# A nanobody against a Hippea DUF507 protein

The surface this nanobody covers is largely helical, with hydrophobic side chains lying beside acidic ones and loops at the edges. It belongs to a DUF507 family protein from Hippea, and the sequence shown may be a single domain. All structures and binding effects described here are computed, not measured.

Target: MALNKREIELLADKIAVNLLKDGNIRLLKDISLLKGIAKDVLEEDADKEKEIDAKTKELLRKFSSEIEKEGADSSKLFIMTKKKVAKKEGFLL

Starting nanobody: QVQLQESGGGLVQPGGSLRLSCIASGRTLSIRAVGWFRQVPGKERTFVSGILWRSGRTYYVNSVKGRFTISRDRAKNTVYLQMNSLKPEDTAVYYCAADTRDRYGFYWGQGTQVTVSS

Co-folded model of the target and the binder:
């Protein structure tokens, strides 16, 4: 499930704080820049995941009669199909 | 589980140019962004420039805008920092760092020395 905007903001704050505490970085002046970059990274990642979700749903609609005939659990099938779509597109879930 | 290797540092005169490379290996599909940081002995490591892996969007601190250019080649898992119009204040060890989906914090290279002196 892709992160929403509120979740992205909270994670970006946590990343910025952790970089100050645990990394080899001792930033004094540019924390707002790094927080903004972290937010952009997480947003780009979430947007790609939403694209993958949409492609996964389209594939499953395309084969819906075969899926219903075999009685597959739609939640598990979605997860498995999403992993294959992501792998084809070079996106690590 | 991402390894980074910098190269391209050296000694140059003021006004000169260098091109740094950072080659990533291992779980490179997890990379979300790569950045360059620099450190002068006895001082804190500071951000220089960064690039988002998928879109190629770039970021620079004000002191290097117009002089440094970050780029990446996704097929080669390589990030470059073209450094032009170098000044003595650019003297530092330059590190590349990778942000990845599988870990909070950065993977770091070992650094490459850049020395700008007349």
């Amino acid at each position: 499930m892709a992160l929403n905007k509120r979740e992205i903001e909270l994670l970006a704050d946590k990343i910025a704080v952790n970089l100050l505490k645990d990394g080899n970085i001792r930033l004094l002046k540019d924390i707002s820049l790094l927080k903004g970059i972290a937010k952009d990274v997480l947003e780009e990642d979430a947007d790609k995941e939403k694209e993958i979700d949409a492609k996964t749903k389209e594939l499953l609609r395309k084969f819906s009669s075969e899926i219903e005939k075999e009685g597959a659990d739609s939640s598990k099938l979605f997860i498995m199909t999403k992993k294959k779509v992501a792998k084809k597109e070079g996106f690590l879930l | 589980q991402v390894q980074l290797q910098e190269s391209g540092g050296g000694l140059v005169q003021p006004g000169g140019s260098l091109r740094l490379s950072c080659i990533a290996s291992g779980r490179t599909l997890s990379i979300r962004a790569v950045g360059w940081f620099r450190q002068v002995p006895g001082k804190e490591r500071t951000f220089v420039s960064g690039i988002l892996w998928r879109s190629g969007r770039t970021y620079y601190v004000n002191s290097v805008k117009g002089r440094f250019t970050i780029s990446r080649d996704r097929a080669k898992n390589t990030v470059y920092l073209q450094m032009n119009s170098l000044k003595p204040e650019d003297t530092a060890v330059y590190y590349c760092a990778a942000d990845t989906r599988d870990r909070y914090g950065f993977y770091w290279g070992q650094g490459t020395q850049v020395t700008v002196s007349s």

Residues are numbered sequentially along each chain, without an antibody numbering scheme. Edits always refer to the binder, and target residues are labelled as such. Each mutant is built on, and compared with, the best design so far, called the working design.

## The CDR loops and the acidic side chains

Mutant R32Y+R54K is predicted to be a severely compromised binder. In the starting design, R32 of CDR1 rests against target V41 and D45, while R54 of CDR2 touches target E44, K48 and F91 and forms a salt bridge with D45. The mutant yields no reliable model of the complex, so neither edit can be singled out.

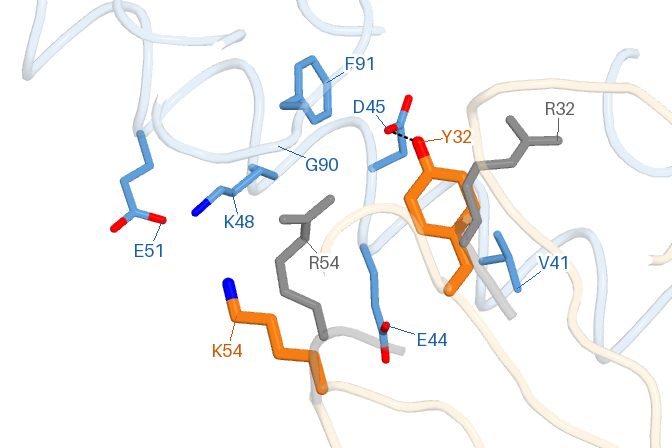
R32Y+R54K near target V41, E44, D45 and K48, with old side chains in gray, new ones in orange and target residues in blue. These views use one predicted model apiece and draw its polar contacts as dashes; a bond that most other predictions lack is treated as absent in the text.

In CDR3, R101K+R103G+G105S boosts predicted binding, and all three edits enter the working design. Like the arginine, K101 pairs with target D45 and hydrogen-bonds to the backbone of target L92, but it packs against L92 instead of D45 and F91. Positions 103 and 105 make no lasting contact before or after. Binder F37, F106 and W108 gain contacts with target I15 or L19, so the loop may settle better as a whole.

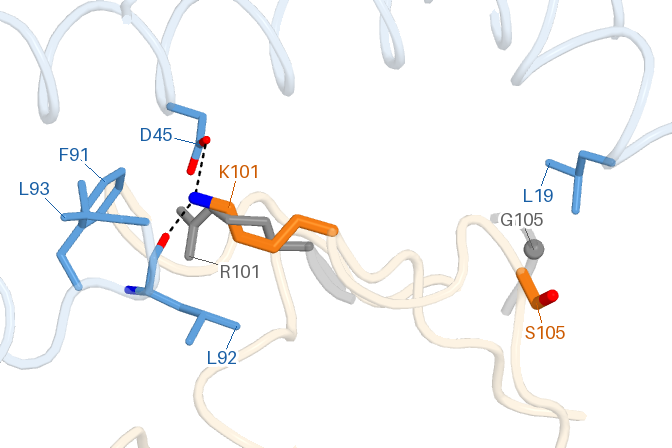
R101K and G105S, with target L19, D45, F91 and L92.

R57K leaves modelled binding essentially unchanged and is not kept. Either side chain at this CDR2 position forms a salt bridge with target D40, which suggests that the charge matters more than the group carrying it.

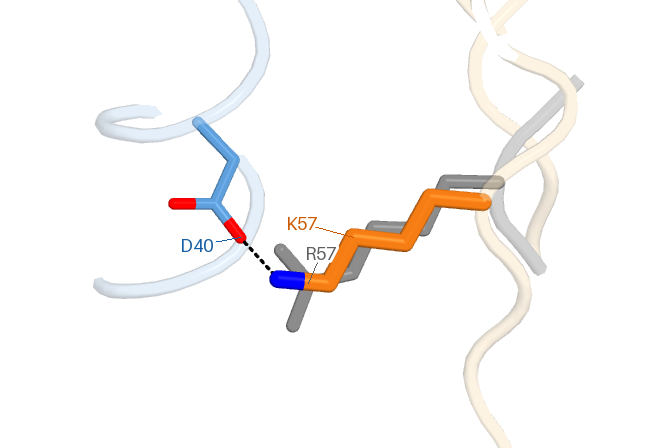
R57K beside target D40.

Mutant R27M+R32M is computed to bind far more weakly. In CDR1, R27 only grazes target L92, and R32 lies against target V41. Removing positive charge near an acidic surface may be costly, but the mutant cannot be placed reliably enough to tell.

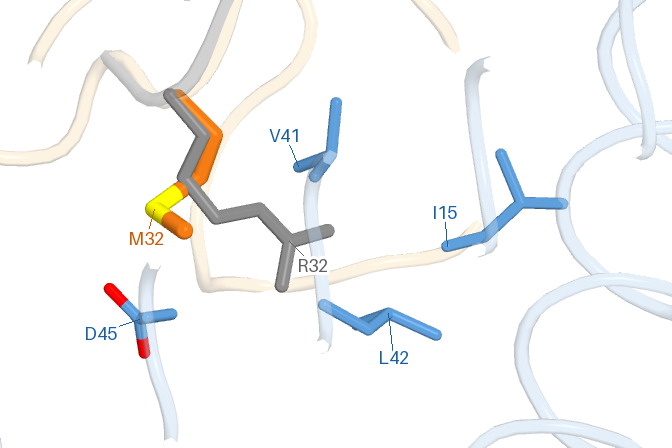
R32M laid onto the working design's pose, with target I15, V41, L42 and D45.

In this binder, R54G+S55L reduces predicted binding. Both positions keep their backbone hydrogen bonds to target E44. Glycine removes R54's unfavorable closeness to the positive target K48, but also its packing on target E44, K48 and F91. Leucine replaces the serine's side-chain hydrogen bond to target E44 with simple packing. Either loss could account for the result.

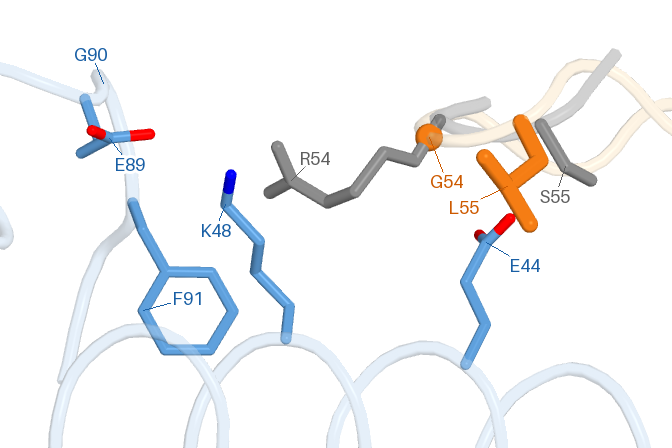
R54G+S55L, with target E44, K48 and F91.

## CDR3, CDR2 and the hydrophobic patch

D99L+T100S strengthens predicted binding to the target, and both edits are carried forward. D99 only brushes target I15 and V41, whereas leucine packs against V41, and position 100 has no stable contact in either form. Replacing a carboxylate beside hydrophobic residues is plausibly helpful, although the edits are not tested separately. Binder R32 also gains a salt bridge with target D45 and a hydrogen bond to the target L92 backbone.

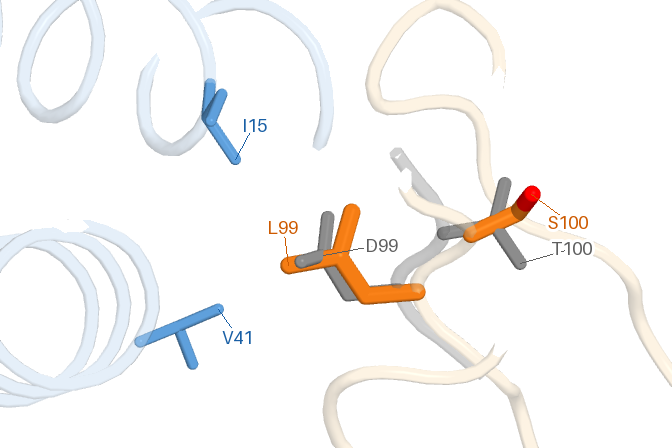
D99L+T100S, with target I15 and V41.

Mutant D102S is modelled as equivalent to the working design, which stays as it is. Both side chains hardly reach target L92. Binder K101 loses its hydrogen bond to that residue, and framework E44 its salt bridge with target R26, at no evident cost.

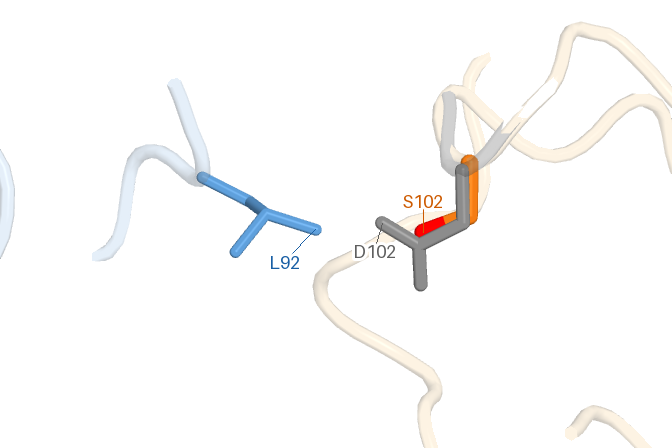
D102S beside target L92.

Together, A33S+R54F+Y104R reduce computed binding. Position 33 remains at the fringe of target V41, and F54 keeps its hold on target E44 while exchanging K48 for F91. The clearest change is in CDR3, where Y104 lies against target L11, I15 and L42 and arginine finds no lasting contact. A charged side chain probably suits this nonpolar patch poorly.

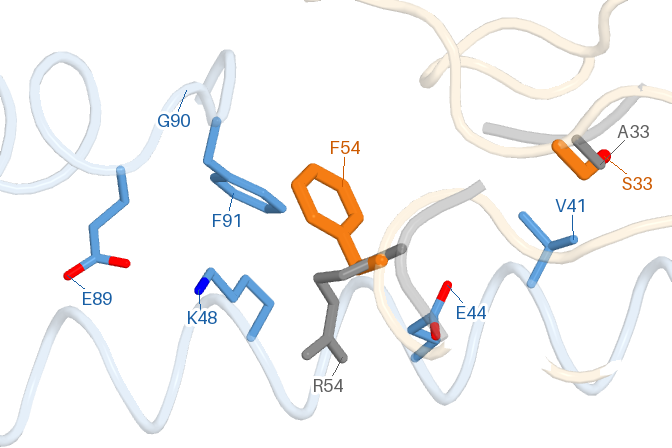
R54F and A33S, with target V41, E44, K48 and F91.

L52Y+R54F+L99D greatly weakens predicted binding. The edits enlarge L52, which sits against target D40, V41 and E44, replace the arginine lying along target E44 and K48, and return an acid beside target V41. No dependable pose emerges to distinguish their effects.

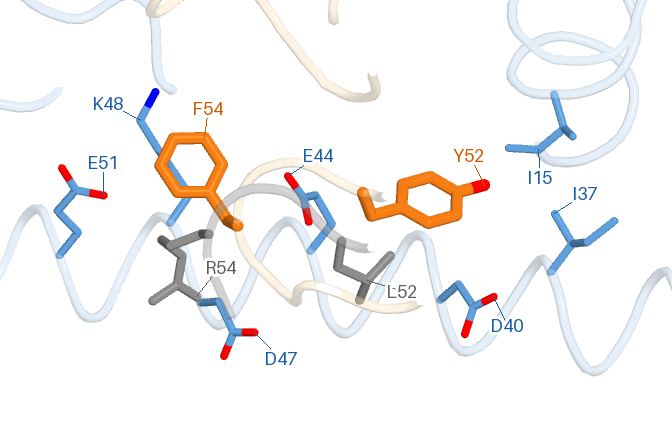
L52Y and R54F, with target I37, D40, E44 and K48.

Mutant R54G+Y104K is expected to be a poorer binder. G54 retains little contact with target E44 and none with K48. K104 leaves target L11, I15 and L42 and only skims N18. Two basic replacements have now lost this patch, which suggests that it favors the ring, though both come with an edit at position 54.

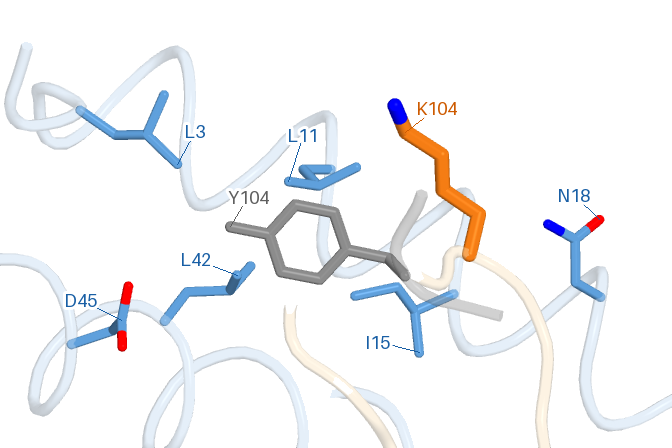
Y104K, with target L11, I15, N18 and L42.

## Around target D40, V41 and D45

In this binder, R57K+K101R+S105T does not appreciably alter predicted binding and is set aside. The salt bridges from position 57 to target D40 and from 101 to target D45 both survive, and 105 still has no steady partner. R101 lacks the lysine's hydrogen bond to target L92 and its packing on target D45 and L93, so the charge pair appears to be the more important feature.

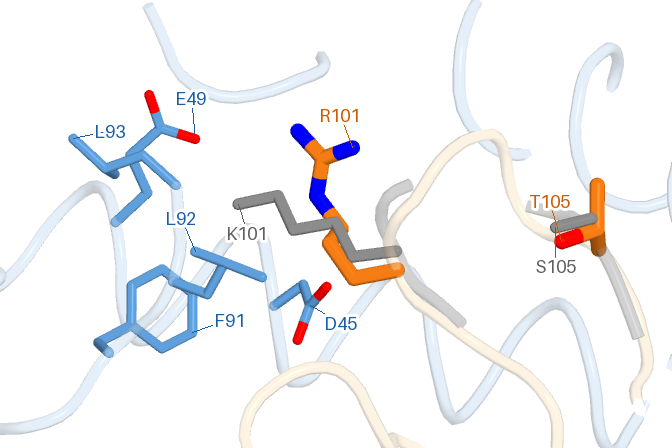
K101R and S105T, with target D45, L92 and L93.

R32Y strengthens modelled binding and joins the working design. The arginine's salt bridge with target D45 and hydrogen bond to target L92 disappear. Tyrosine still packs on target V41 and D45, also reaches L42, and hydrogen-bonds to D45. It seems to suit a boundary between nonpolar and acidic surface, even though CDR2 loses some contact with target E44. The poor prediction for R32Y+R54K therefore probably reflects R54K or the earlier CDR3 sequence.

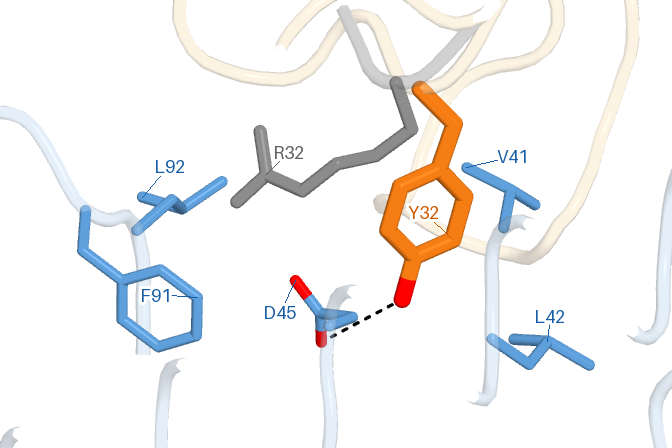
R32Y, with target V41, L42, D45 and L92.

Mutant Y59R is predicted to bind much less well. In CDR2, Y59 packs on target I37 and D40 and hydrogen-bonds to D40. Arginine still touches I37 and forms a salt bridge with D40, but no longer packs against it. Binder R57 already pairs with that acid, so another charge may add little in exchange for the flat, rigid ring.

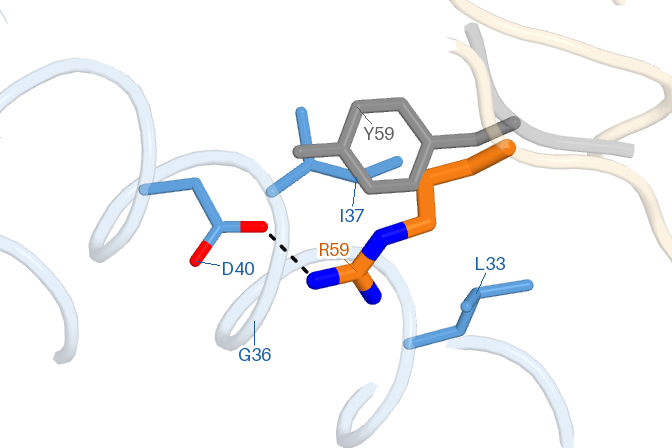
Y59R, with target I37 and D40.

K101W+D102I sharply reduces computed binding. Tryptophan still lies against target L92 but loses both the hydrogen bond to its backbone and the salt bridge with target D45. I102 gives up only a marginal contact with target L92, making position 101 the likelier cause.

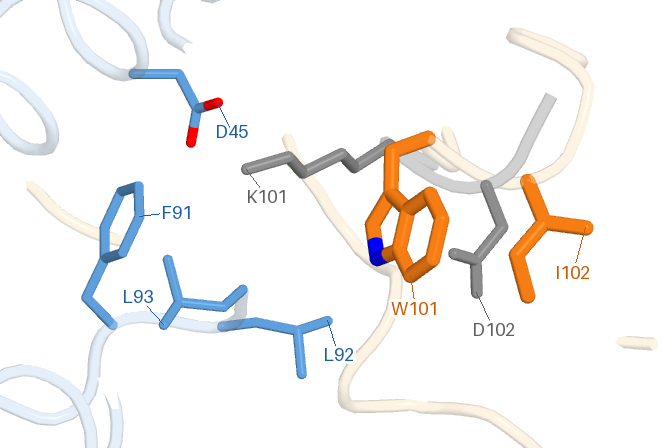
K101W+D102I, with target D45, F91 and L92.

R27W+K101Y also greatly weakens predicted binding. W27 loses the arginine's faint contact with target L92. Y101 packs on that leucine but misses its backbone, and offers target D45 a hydrogen bond in place of a salt bridge. Binder Y32 meanwhile loses its own bond to D45. Both aromatic replacements, though neither is tested alone, point to a need for positive charge at 101.

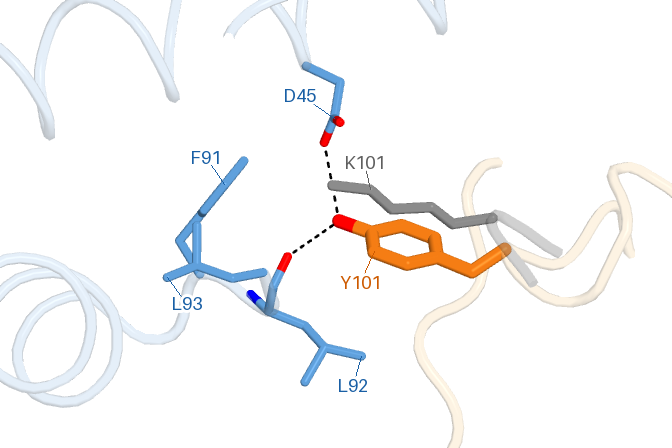
K101Y, with target D45, F91 and L92.

Mutant Y32R+S55T+S105T is modelled as a weaker binder. R32 recovers its polar links to target D45 and L92 but loses target L42. T55 and the neighboring R54 gain contacts with target E44, while T105 makes none that last. These additions do not compensate, consistent with the advantage already seen for tyrosine at 32.

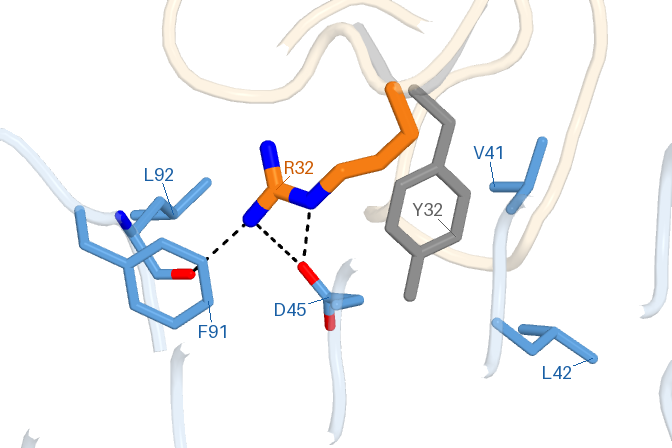
Y32R, with target V41, L42, D45 and L92.

In this binder, Y32F+R57T lowers predicted binding. Phenylalanine preserves the packing on target V41, L42 and D45 but has no hydroxyl to bond with D45. Threonine loses the salt bridge with target D40 and scarcely reaches target E44. Each edit removes a polar partner from an acid, and their costs cannot be separated.

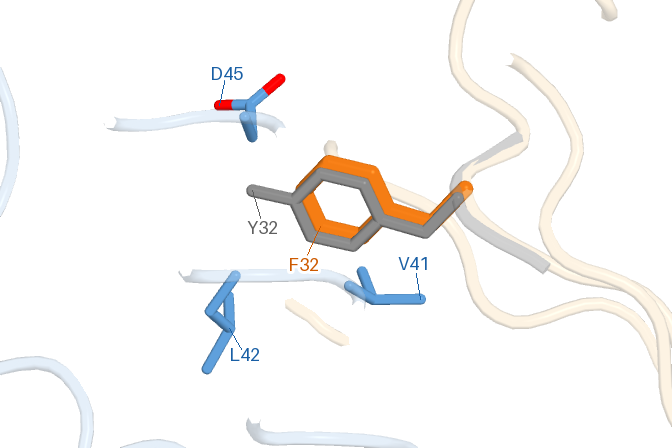
Y32F, with target V41, L42 and D45.

L52Y+L99S weakens computed binding drastically, and no credible pose results. In the working design, L52 rests on target D40 and V41, and L99 on target I15. Both mutants containing L52Y lose their pose, whereas earlier designs dock without leucine at 99. Crowding at 52 is thus a reasonable inference, although neither mutant isolates it.

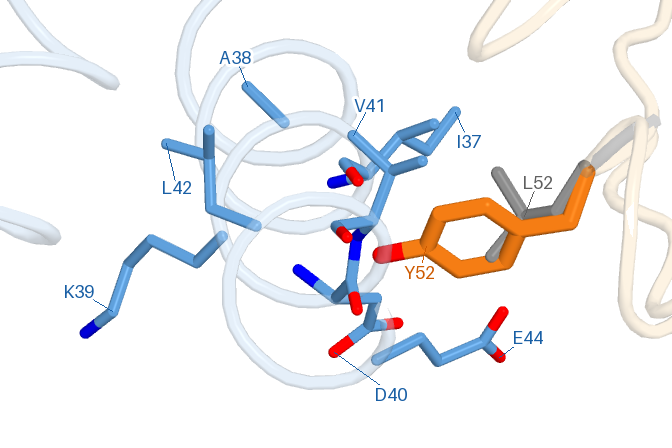
L52Y laid onto the working design's pose, with target I37, D40, V41 and E44.

## The whole interface

The best design carries R32Y+D99L+T100S+R101K+R103G+G105S. It is predicted to bind far better than the starting nanobody, and its modelled interface is moderately confident.

Final nanobody: QVQLQESGGGLVQPGGSLRLSCIASGRTLSIYAVGWFRQVPGKERTFVSGILWRSGRTYYVNSVKGRFTISRDRAKNTVYLQMNSLKPEDTAVYYCAALSKDGYSFYWGQGTQVTVSS

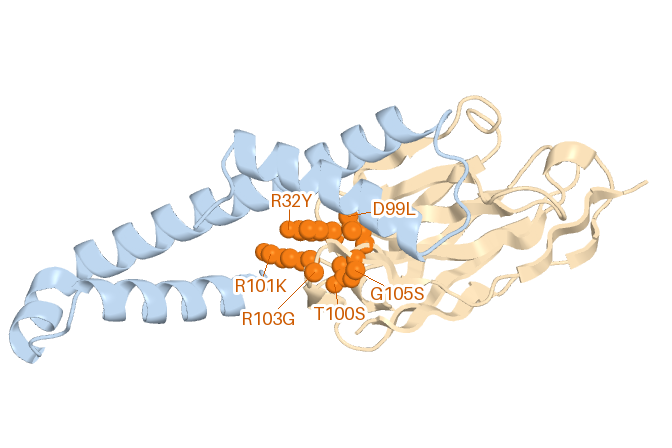
The final complex, with the target in pale blue, the binder in pale orange and side chains that differ from the start as orange spheres.

The predictions favor nonpolar cover for the target's hydrophobic residues. Binder L99 and Y104 cover the patch formed by target L11, I15 and L42, and L52 sits against target V41. Binder F37, F47, F106 and W108, which are never varied, extend the cover across target L19, I25, L33, L34 and I37.

At the target's acids, the models favor lysine or arginine at binder position 57 for target D40, and at 101 for target D45. Where an acid borders hydrophobic surface, at binder positions 32 and 59, they prefer tyrosine, which can both pack and hydrogen-bond. R54 and S55 are best retained near target K48 and E44.

The clearest thing to avoid is arginine at 59. On the evidence of combined edits, the predictions also disfavor aromatic residues at 101, basic residues at 104 and a bulky ring at 52.